Designing a minibinder for an AbiEii/AbiGii family nucleotidyl transferase

A phenylalanine set between two tyrosines marks the binding site on this target, a nucleotidyl transferase of the AbiEii/AbiGii toxin family from the Terrabacteria group. All structures and outcomes here are computed from models of the interface, and none is measured.

Target sequence, possibly a single domain: MFVNSDFSDLLRLFNANQVKYLVIGGYALIQYAEPRYTTDLDLWINADASNAQAVYRALREFGAPLADLTAADFAQEGYFYQMGVPPVRVDILMDIPGAIFAEAWPRRMEVDFDGLLAPFIARQDLIAAKRAAGRPQDLL

Starting binder, 71 residues: RRRYEDLEAYIENAEYYFERGNTAIVAFDEDGELAVDVIFFDPDTGEFLAVLYRKIKDEEELFAYVDRIFR

Co-folded model of the target and the binder:
């Protein structure tokens, strides 16, 4: 799998700070379904206070543009943070539709991501989240 | 998600727009609440760096938030 080195650098810092996160989105789809090129790294974090501190610390070490944000902004379900532009964009999500982090975390799959182990969302949780997110006509 | 590379097209449909220094706050109506983007720009180039998305329940809370961020 071809991976931008900025992505592996970020995940190395997340791992070093013991951040609880799950790789979702395009890279998770590649793992389970279809080979494809993706330009985004999508990370779902556990949005509790202690993990938010770890996330914030890792982002500061990475040099992320945080401005006046604090660790508390990463402890708020329903928020998300996006940095960079194509081809190097990172999304950090404190919440995803139809899923609970504490329930998905034990089902995680440890995957080799550019020479480091990174936790990925399980196939079943990815399917459930996509179903919850994707079809407004099914809800009307 | 939203594309922030063309800020003028992006804010065309915004309920509220605030800007100071290298930060913009853009609010859209969403089902009786406000979907708010807090956008950070590079002070040297003016280009997009990052965005924080949040929900805010009403205009009173939005204006208080804006005052705090732009303080």
């Amino acid at each position: 799998m071809f991976v931008n080195s900025d992505f592996s650098d970020l995940l190395r810092l997340f791992n070093a700070n013991q951040v609880k996160y799950l790789v979702i989105g395009g890279y998770a789809l590649i793992q389970y379904a279809e080979p494809r090129y993706t330009t985004d790294l999508d990370l779902w974090i556990n949005a509790d206070a202690s993990n938010a501190q770890a996330v914030y610390r890792a982002l500061r070490e990475f040099g992320a543009p945080l401005a006046d944000l604090t660790a508390a902004d990463f402890a708020q379900e329903g928020y998300f943070y996006q940095m960079g532009v194509p081809p190097v964009r990172v999304d950090i999500l404190m919440d995803i539709p139809g899923a609970i982090f504490a329930e998905a975390w034990p089902r995680r799959m440890e995957v080799d991501f550019d020479g480091l182990l990174a936790p990925f969302i399980a196939r079943q949780d990815l399917i459930a989240a996509k179903r919850a997110a994707g079809r407004p006509q099914d809800l009307l | 998600r939203r594309r922030y590379e063309d800020l003028e097209a992006y804010i065309e449909n915004a309920e509220y727009y605030f800007e100071r220094g290298n930060t913009a706050i853009v609010a859209f109506d969403e089902d009786g609440e406000l979907a708010v983007d807090v956008i950070f720009f590079d002070p040297d180039t003016g280009e997009f760096l990052a965005v924080l998305y949040r929900k805010i329940k009403d205009e009173e809370e939005l204006f208080a938030y804006v005052d705090r961020i732009f303080r």

At the start, the binder's fourth strand lies alongside the target, making backbone hydrogen bonds to target Phe80, Gln82 and Gly84. Each round mutates the binder and compares it with the parent, the best design so far.

1. Do Phe40Tyr, Leu49Tyr, Ala50Tyr and Val66Ala affect binding? They seem to: predicted binding weakens sharply, and no reliable complex emerges. In the parent, Phe40 meets target Ala67 and Leu69, Leu49 meets target Pro65, and helical Val66 has no steady partner. Ala50 nestles among target Pro65, Tyr81 and Met83, where a tyrosine may not fit, though the four mutations cannot be separated. The parent stays.

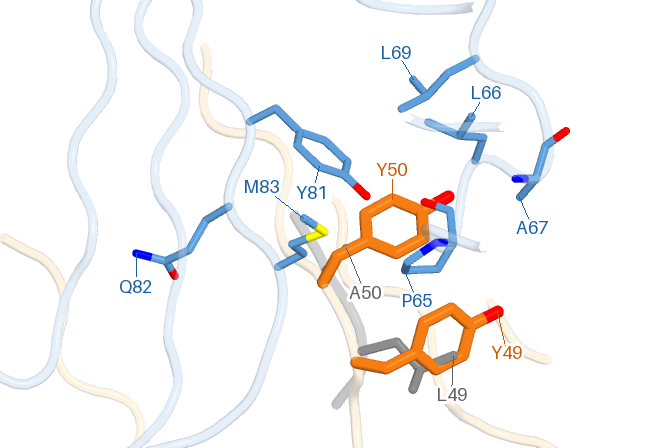
Ala50Tyr and Leu49Tyr near target Pro65, Tyr81 and Met83, with old side chains gray, new ones orange and target residues blue. Dashes in these pictures mark polar contacts in a single prediction; a bond that most other predictions lack is treated as absent in the text.

2. Is the variant with Phe40Ile and Val51Leu an improvement or a regression? A predicted improvement, and both mutations carry forward. On the third strand, Ile40 reaches target Pro65, Leu66 and Ala67, where phenylalanine met Ala67 and Leu69. A branched aliphatic side chain may fit this nonpolar loop better than a flat ring. Leu51 keeps valine's backbone bond and packing with target Gln82, and could share the credit.

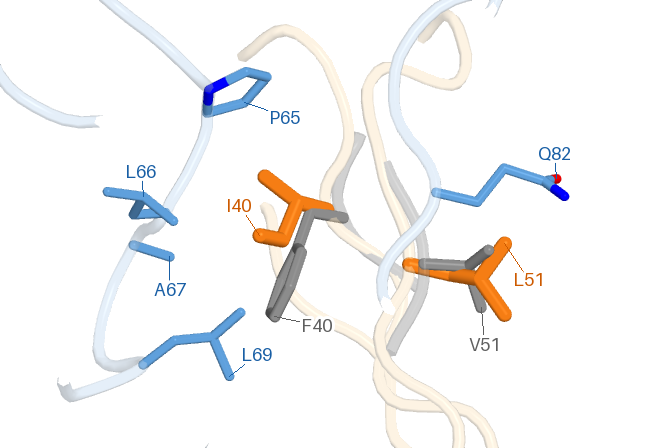
Phe40Ile and Val51Leu with target Pro65, Leu66, Ala67, Leu69 and Gln82.

3. What do Arg1Met, Glu30Asp, Leu49Tyr and Lys55Arg do to the interaction? They loosen it greatly in the model, and are dropped. Tyr49 keeps leucine's contact with target Pro65 and its backbone bond to Gly84. Met1 loses arginine's faint contacts with target Gln82 and Asp138, Arg55 grazes target Tyr79, and position 30 stays clear. Such small shifts do not explain the loss.

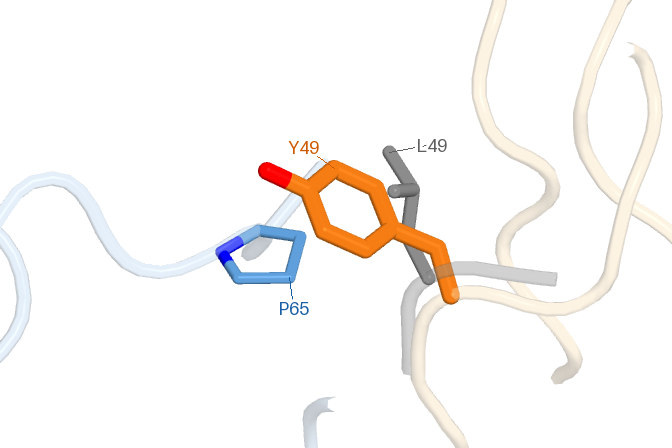
Leu49Tyr beside target Pro65.

4. Does the variant with Ile40Phe, Leu52Gln, Tyr53Phe and Ile69Val outperform the parent? No, it is predicted to underperform, so the parent stays. Phe40 gives up target Pro65 and Leu66 for Leu69. Leu52 lay against target Leu69, Asp73, Tyr79 and Tyr81; glutamine bonds to the Asp73 backbone but leaves both rings, probably a poor trade in a largely nonpolar pocket. Phe53 adds target Gly78 and Tyr79, binder Arg54 swaps its Tyr79 hydrogen bond for an Asp73 salt bridge, and Val69 loses a faint contact.

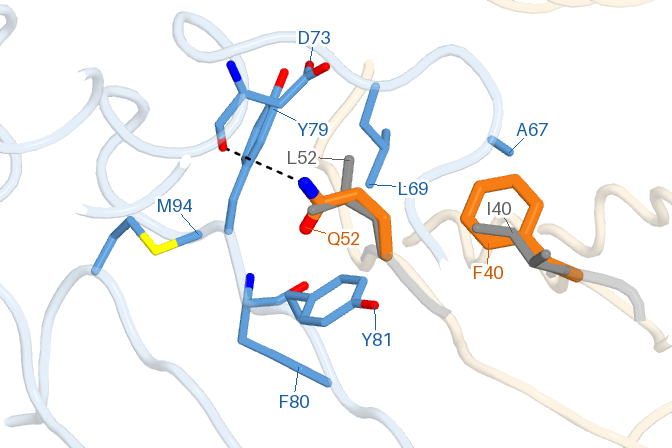
Leu52Gln and Ile40Phe with target Ala67, Leu69, Asp73, Tyr79 and Tyr81.

5. Are Glu15Lys, Ala24Val, Ile25Val and Phe48Ile a help, a hindrance or neither? A predicted help, and all four enter the parent. The first three lie on strands without steady target contact, and loop residue Ile48 only brushes target Val85, which phenylalanine leaned on. Binder Leu51 loses its packing with target Gln82, while Arg2 gains a hydrogen bond to it, despite nearing the like charge of target Arg89. The benefit may be indirect, perhaps because valine suits strands.

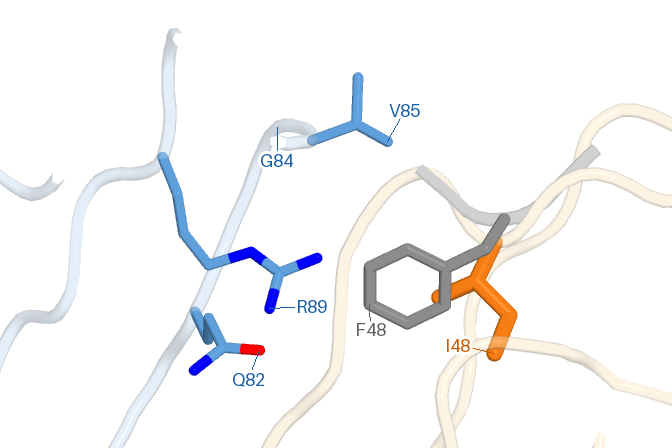
Phe48Ile with target Gln82, Gly84, Val85 and Arg89.

6. What happens to binding with Glu47Gln and Leu51Met? Predicted binding stays put, and the parent is kept. Loop residue Gln47 rests against target Val85, which glutamate only grazed. Met51 makes the same backbone bond to target Gln82 as leucine, an interaction that needs no particular side chain.

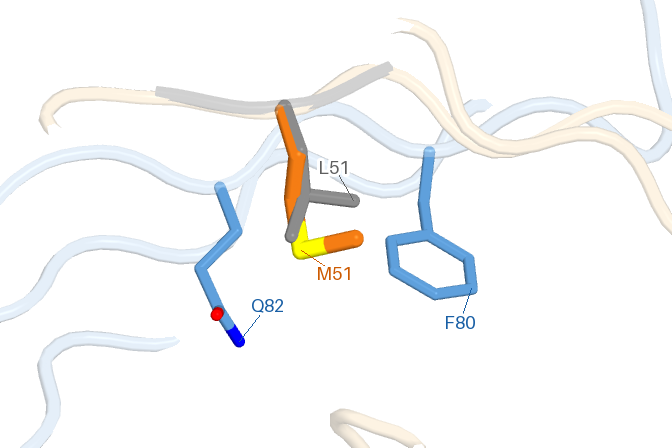
Leu51Met near target Phe80 and Gln82.

7. Do Ile40Met, Tyr53Trp and Arg54Tyr affect binding? They seem to: modelled binding weakens severely, with no trustworthy placement, and they are discarded. All three replace interface residues. Ile40 covered target Pro65, Leu66, Ala67 and Leu69, Tyr53 lay against target Phe80, and Arg54 hydrogen-bonded to target Tyr79. The new rings may crowd the paired strands, but the cause is unresolved.

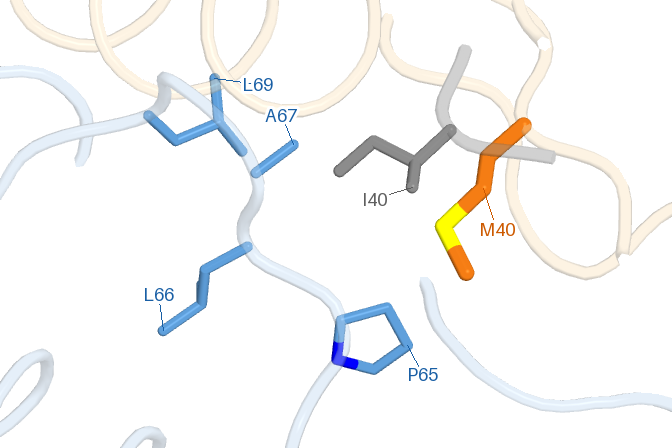
Ile40Met, with the variant laid onto the earlier design's pose, near target Pro65, Leu66, Ala67 and Leu69.

8. Is the variant with Thr23Val and Ile48Leu an improvement or a regression? A predicted regression, so neither is kept. On the second strand, Thr23 skimmed target Ala67 and Asp68; valine, lacking the hydroxyl, skims only Ala67. Leu48 drifts from target Val85. Binder Arg2 trades its Gln82 hydrogen bond for contact with Phe80, and Leu52 leaves target Tyr79, hinting at a slightly shifted fit.

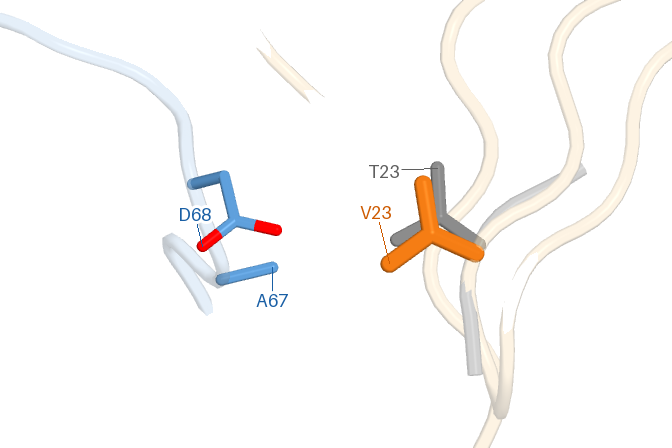
Thr23Val beside target Ala67 and Asp68.

9. What do Ala9Glu, Glu19Phe and Lys55Pro do to the interaction? They are predicted to tighten it, and all three carry forward. Lys55 had no steady partner, whereas Pro55, late in the fourth strand, sits against target Tyr79. Proline rings often stack well on aromatic ones. Binder Leu51 also regains its packing with target Gln82. Positions 9 and 19 make no steady contact, but could contribute through the fold.

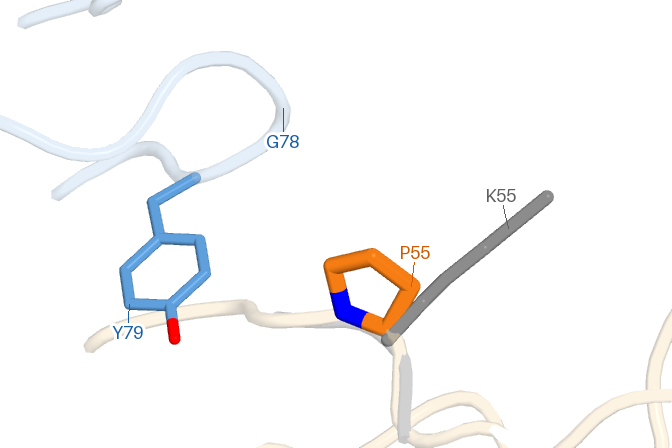
Lys55Pro beside target Gly78 and Tyr79.

10. Does the variant with Glu33Gly and Leu62Phe outperform the parent? No, it underperforms in the prediction and is set aside. Neither position engages the target before or after, and binder Pro55 even adds target Gly78. Contacts offer no explanation; a flexible glycine in the third strand or a bulkier ring in the second helix might unsettle the binder.

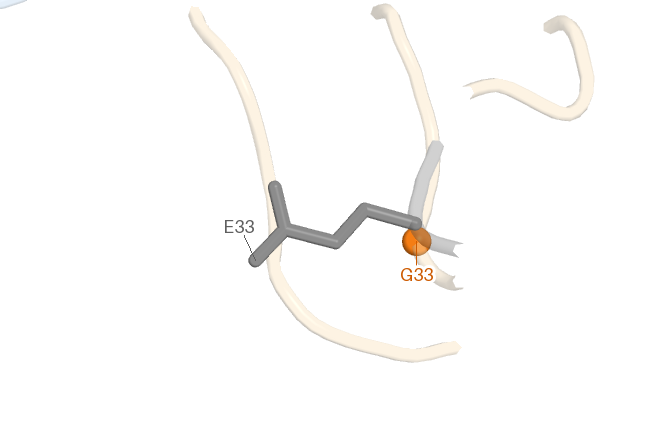
Glu33Gly, with no target residue close enough to draw.

11. Are Ile39Leu, Glu61Asp and Val66Ala a help, a hindrance or neither? A major predicted hindrance, so the parent stays. None of these positions holds the target, though binder Arg1 loses target Phe80 and Pro55 gains Gly78. Leucine favors strands less than isoleucine, aspartate favors helices less than glutamate, and alanine fills less space than valine, so the fold may suffer.

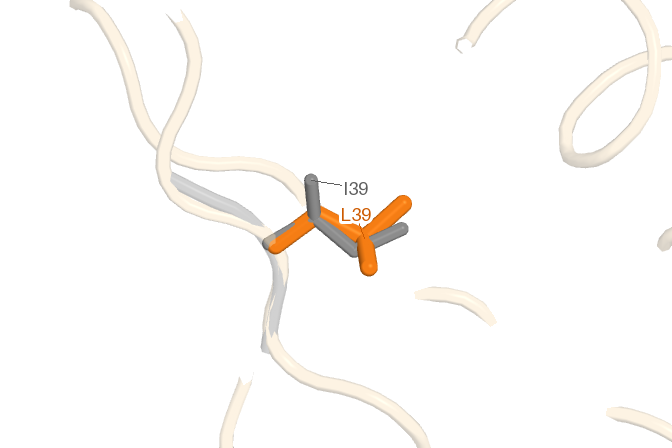
Ile39Leu, with no target residue in drawing range.

12. What happens to binding with Tyr16Glu and Thr23Val? Predicted binding decreases, and both are dropped. Position 16, on the first strand, stays clear of the target, and Val23 grazes target Ala67 just as threonine does. The contacts leave this unexplained, although Thr23Val also featured in the decline of round 8.

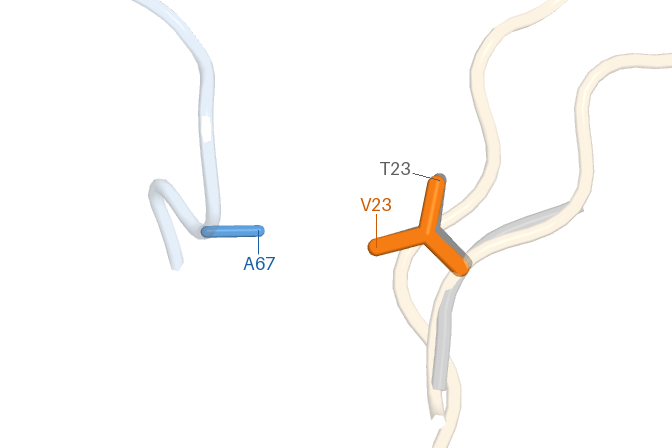
Thr23Val next to target Ala67.

13. Do Arg1Phe and Pro55Asp affect binding? They seem to: computed binding weakens, and the parent stands. Arg1 now lies against target Phe80, Leu93 and Leu140, while phenylalanine only brushes Phe80, Gln82 and Asp91. Asp55 abandons the contact with target Tyr79. Arginine's flexible reach and proline's nonpolar ring may both be missed.

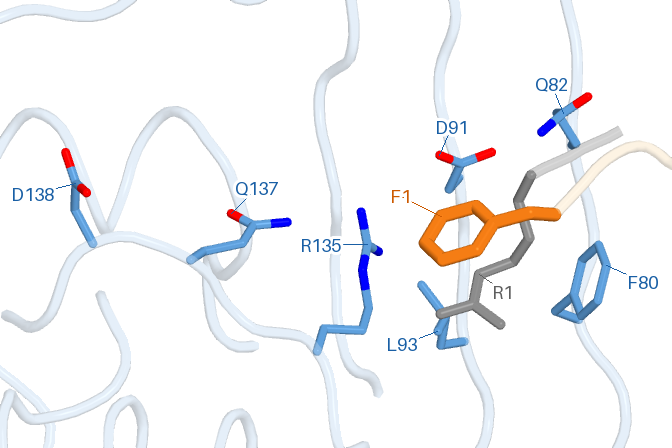
Arg1Phe near target Phe80, Gln82, Asp91 and Leu93.

14. Is the variant with Ile11Glu, Asn13Ala and Ile56Leu an improvement or a regression? A regression in the model, and it is not kept. Positions 11 and 13 in the first helix and 56 in the fourth strand have no steady target partners in either design. Replacing nonpolar Ile11 with a charge might disturb internal packing, but the interface shows no cause.

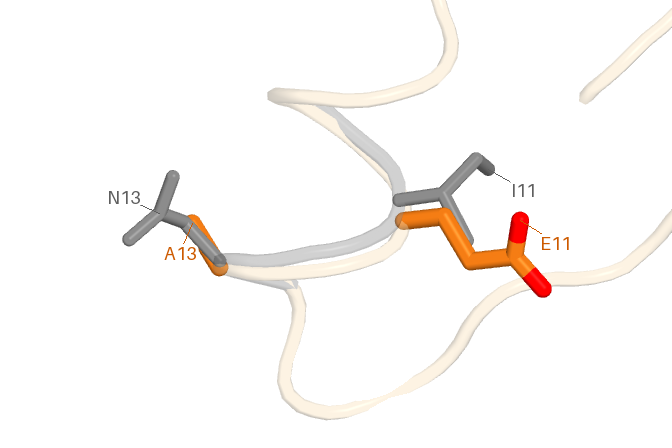
Ile11Glu and Asn13Ala, with no target residue near enough to show.

15. What do Arg1Tyr, Glu47Asp and Leu49Lys do to the interaction? They are predicted to loosen it greatly, and are discarded. Tyr1 merely grazes target Gln82, giving up arginine's hold on Phe80, Leu93 and Leu140. Neighboring binder Arg2 loses its bonds to target Gln82 and Gly84, suggesting that the whole N-terminus is displaced. Asp47 slips off target Val85, while Lys49 preserves leucine's contacts.

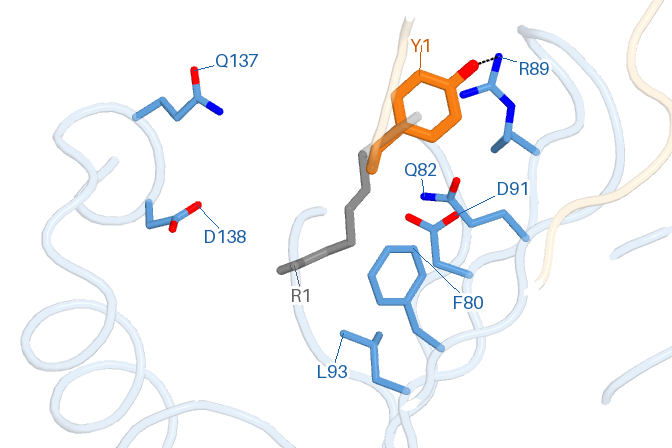
Arg1Tyr near target Phe80, Gln82, Arg89 and Leu93.

16. Does the variant with Arg2Phe, Glu5Gly, Arg54Leu and Ile69Val outperform the parent? No, it is predicted to underperform, and the parent remains. Phe2 loses arginine's hydrogen bonds to target Gln82 and Gly84, and Gly5 loses glutamate's salt bridge to target Arg89. Leu54 still meets target Tyr79 but cannot hydrogen-bond to it, and Val69 no longer grazes target Asp68. The lost polar links plausibly account for the decline.

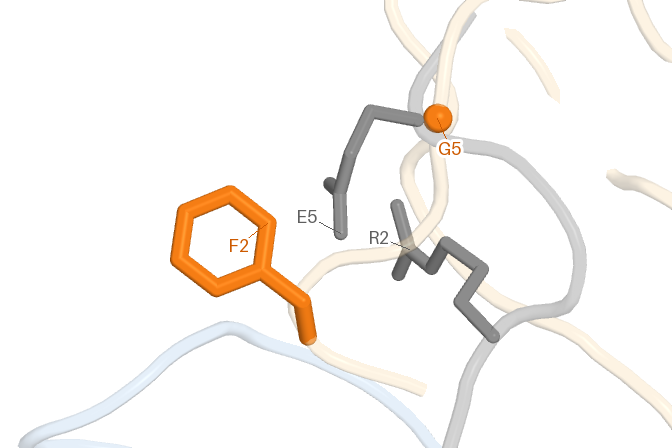
Arg2Phe and Glu5Gly, with the old binder laid onto the new pose and no target residue close enough to draw.

17. Are Ile40Leu, Glu47Leu, Ala50Leu and Leu51Ile a help, a hindrance or neither? A severe predicted hindrance, leaving no dependable complex, so none is kept. In the parent, Ile40 meets target Pro65, Leu66 and Ala67, Glu47 brushes target Val85, and Leu51 pairs with target Gln82. As in round 1, enlarging Ala50 may overfill the space by target Pro65, Tyr81 and Met83, though neither round isolates it.

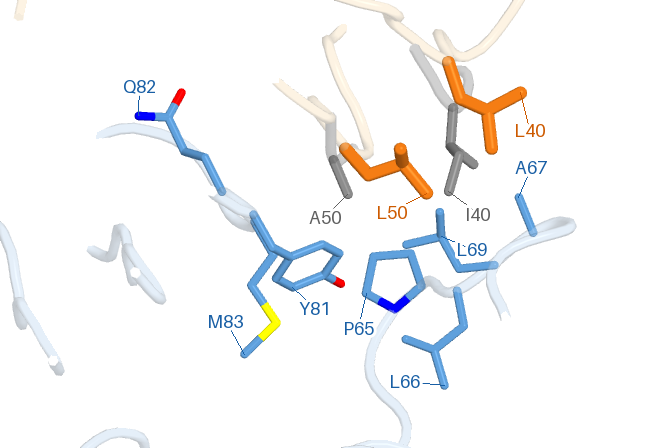
Ala50Leu and Ile40Leu with target Pro65, Leu66, Ala67, Tyr81 and Met83.

18. What happens to binding with Asn13Ala and Glu61Asp? Predicted binding decreases steeply, and the parent stays. Neither helical position engages the target, and binder Ile40, Pro55 and Ile69 actually gain contacts, so the interface does not explain it. Glu61Asp also appeared in the large loss of round 11, making helix stability a possible cause.

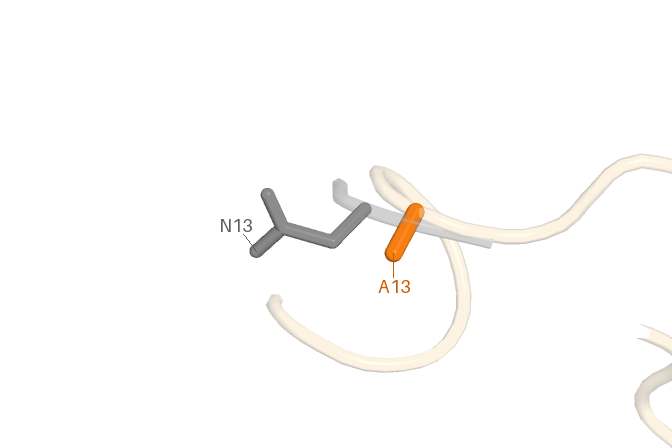
Asn13Ala, with no target residue close enough to appear.

19. Do Thr23Val, Phe41Leu, Ile56Leu and Lys57Pro affect binding? They seem to: modelled binding weakens, and they are dropped. Val23 keeps threonine's light contact with target Ala67, and the other three positions stay clear. Binder Arg2 loses its bond to the target Gly84 backbone, perhaps through a shift in the fold, but no single mutation can be blamed.

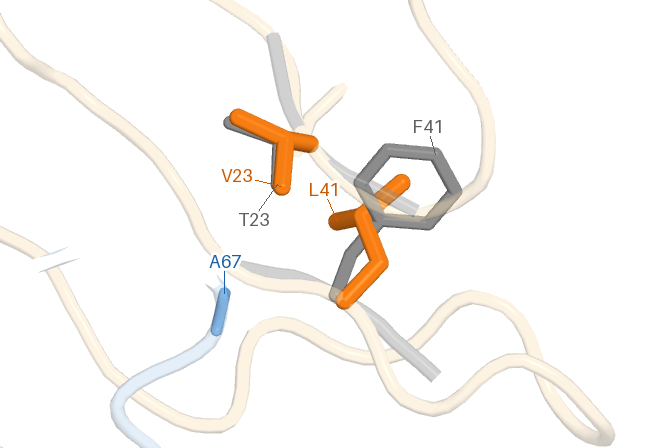
Thr23Val and Phe41Leu, with target Ala67.

The best design is the parent from round 9, which also carries the mutations of rounds 2 and 5. It is predicted to bind far better than the start, with a confidently modelled interface.

Final binder: RRRYEDLEEYIENAKYYFFRGNTVVVAFDEDGELAVDVIIFDPDTGEILALLYRPIKDEEELFAYVDRIFR

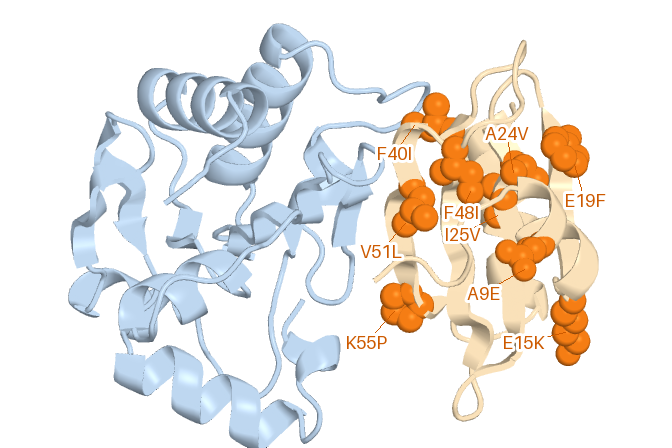
The whole final complex, with the target pale blue, the binder pale orange and side chains that differ from the start as orange spheres.

The predictions favor a binder strand whose backbone pairs with target Gly84, Gln82 and Phe80 through positions 49, 51 and 53. Along it, they favor leucine at 49, small alanine at 50, leucine or perhaps methionine at 51, and nonpolar leucine at 52 against target Leu69, Tyr79 and Tyr81. Binder Tyr53 meets target Phe80, Arg54 and Pro55 engage target Tyr79, and branched Ile40 covers the target's Pro65 to Ala67 loop.

Around this core, the models favor long charged side chains: binder Arg1 against target Phe80, Leu93 and Leu140, Arg2 bonding to target Gln82 and Gly84, Glu5 paired with target Arg89, and Arg20 with target Asp68.

With the caution that no mutation is tested alone, the predictions argue against bulk at binder position 50, aromatic rings at 1 and 2, tyrosine or lysine at 49, glutamine at 52 and aspartate at 55. They also favor retaining Thr23, Glu61 and Val66, whose replacements repeatedly accompany weaker predicted binding despite little or no contact with the target.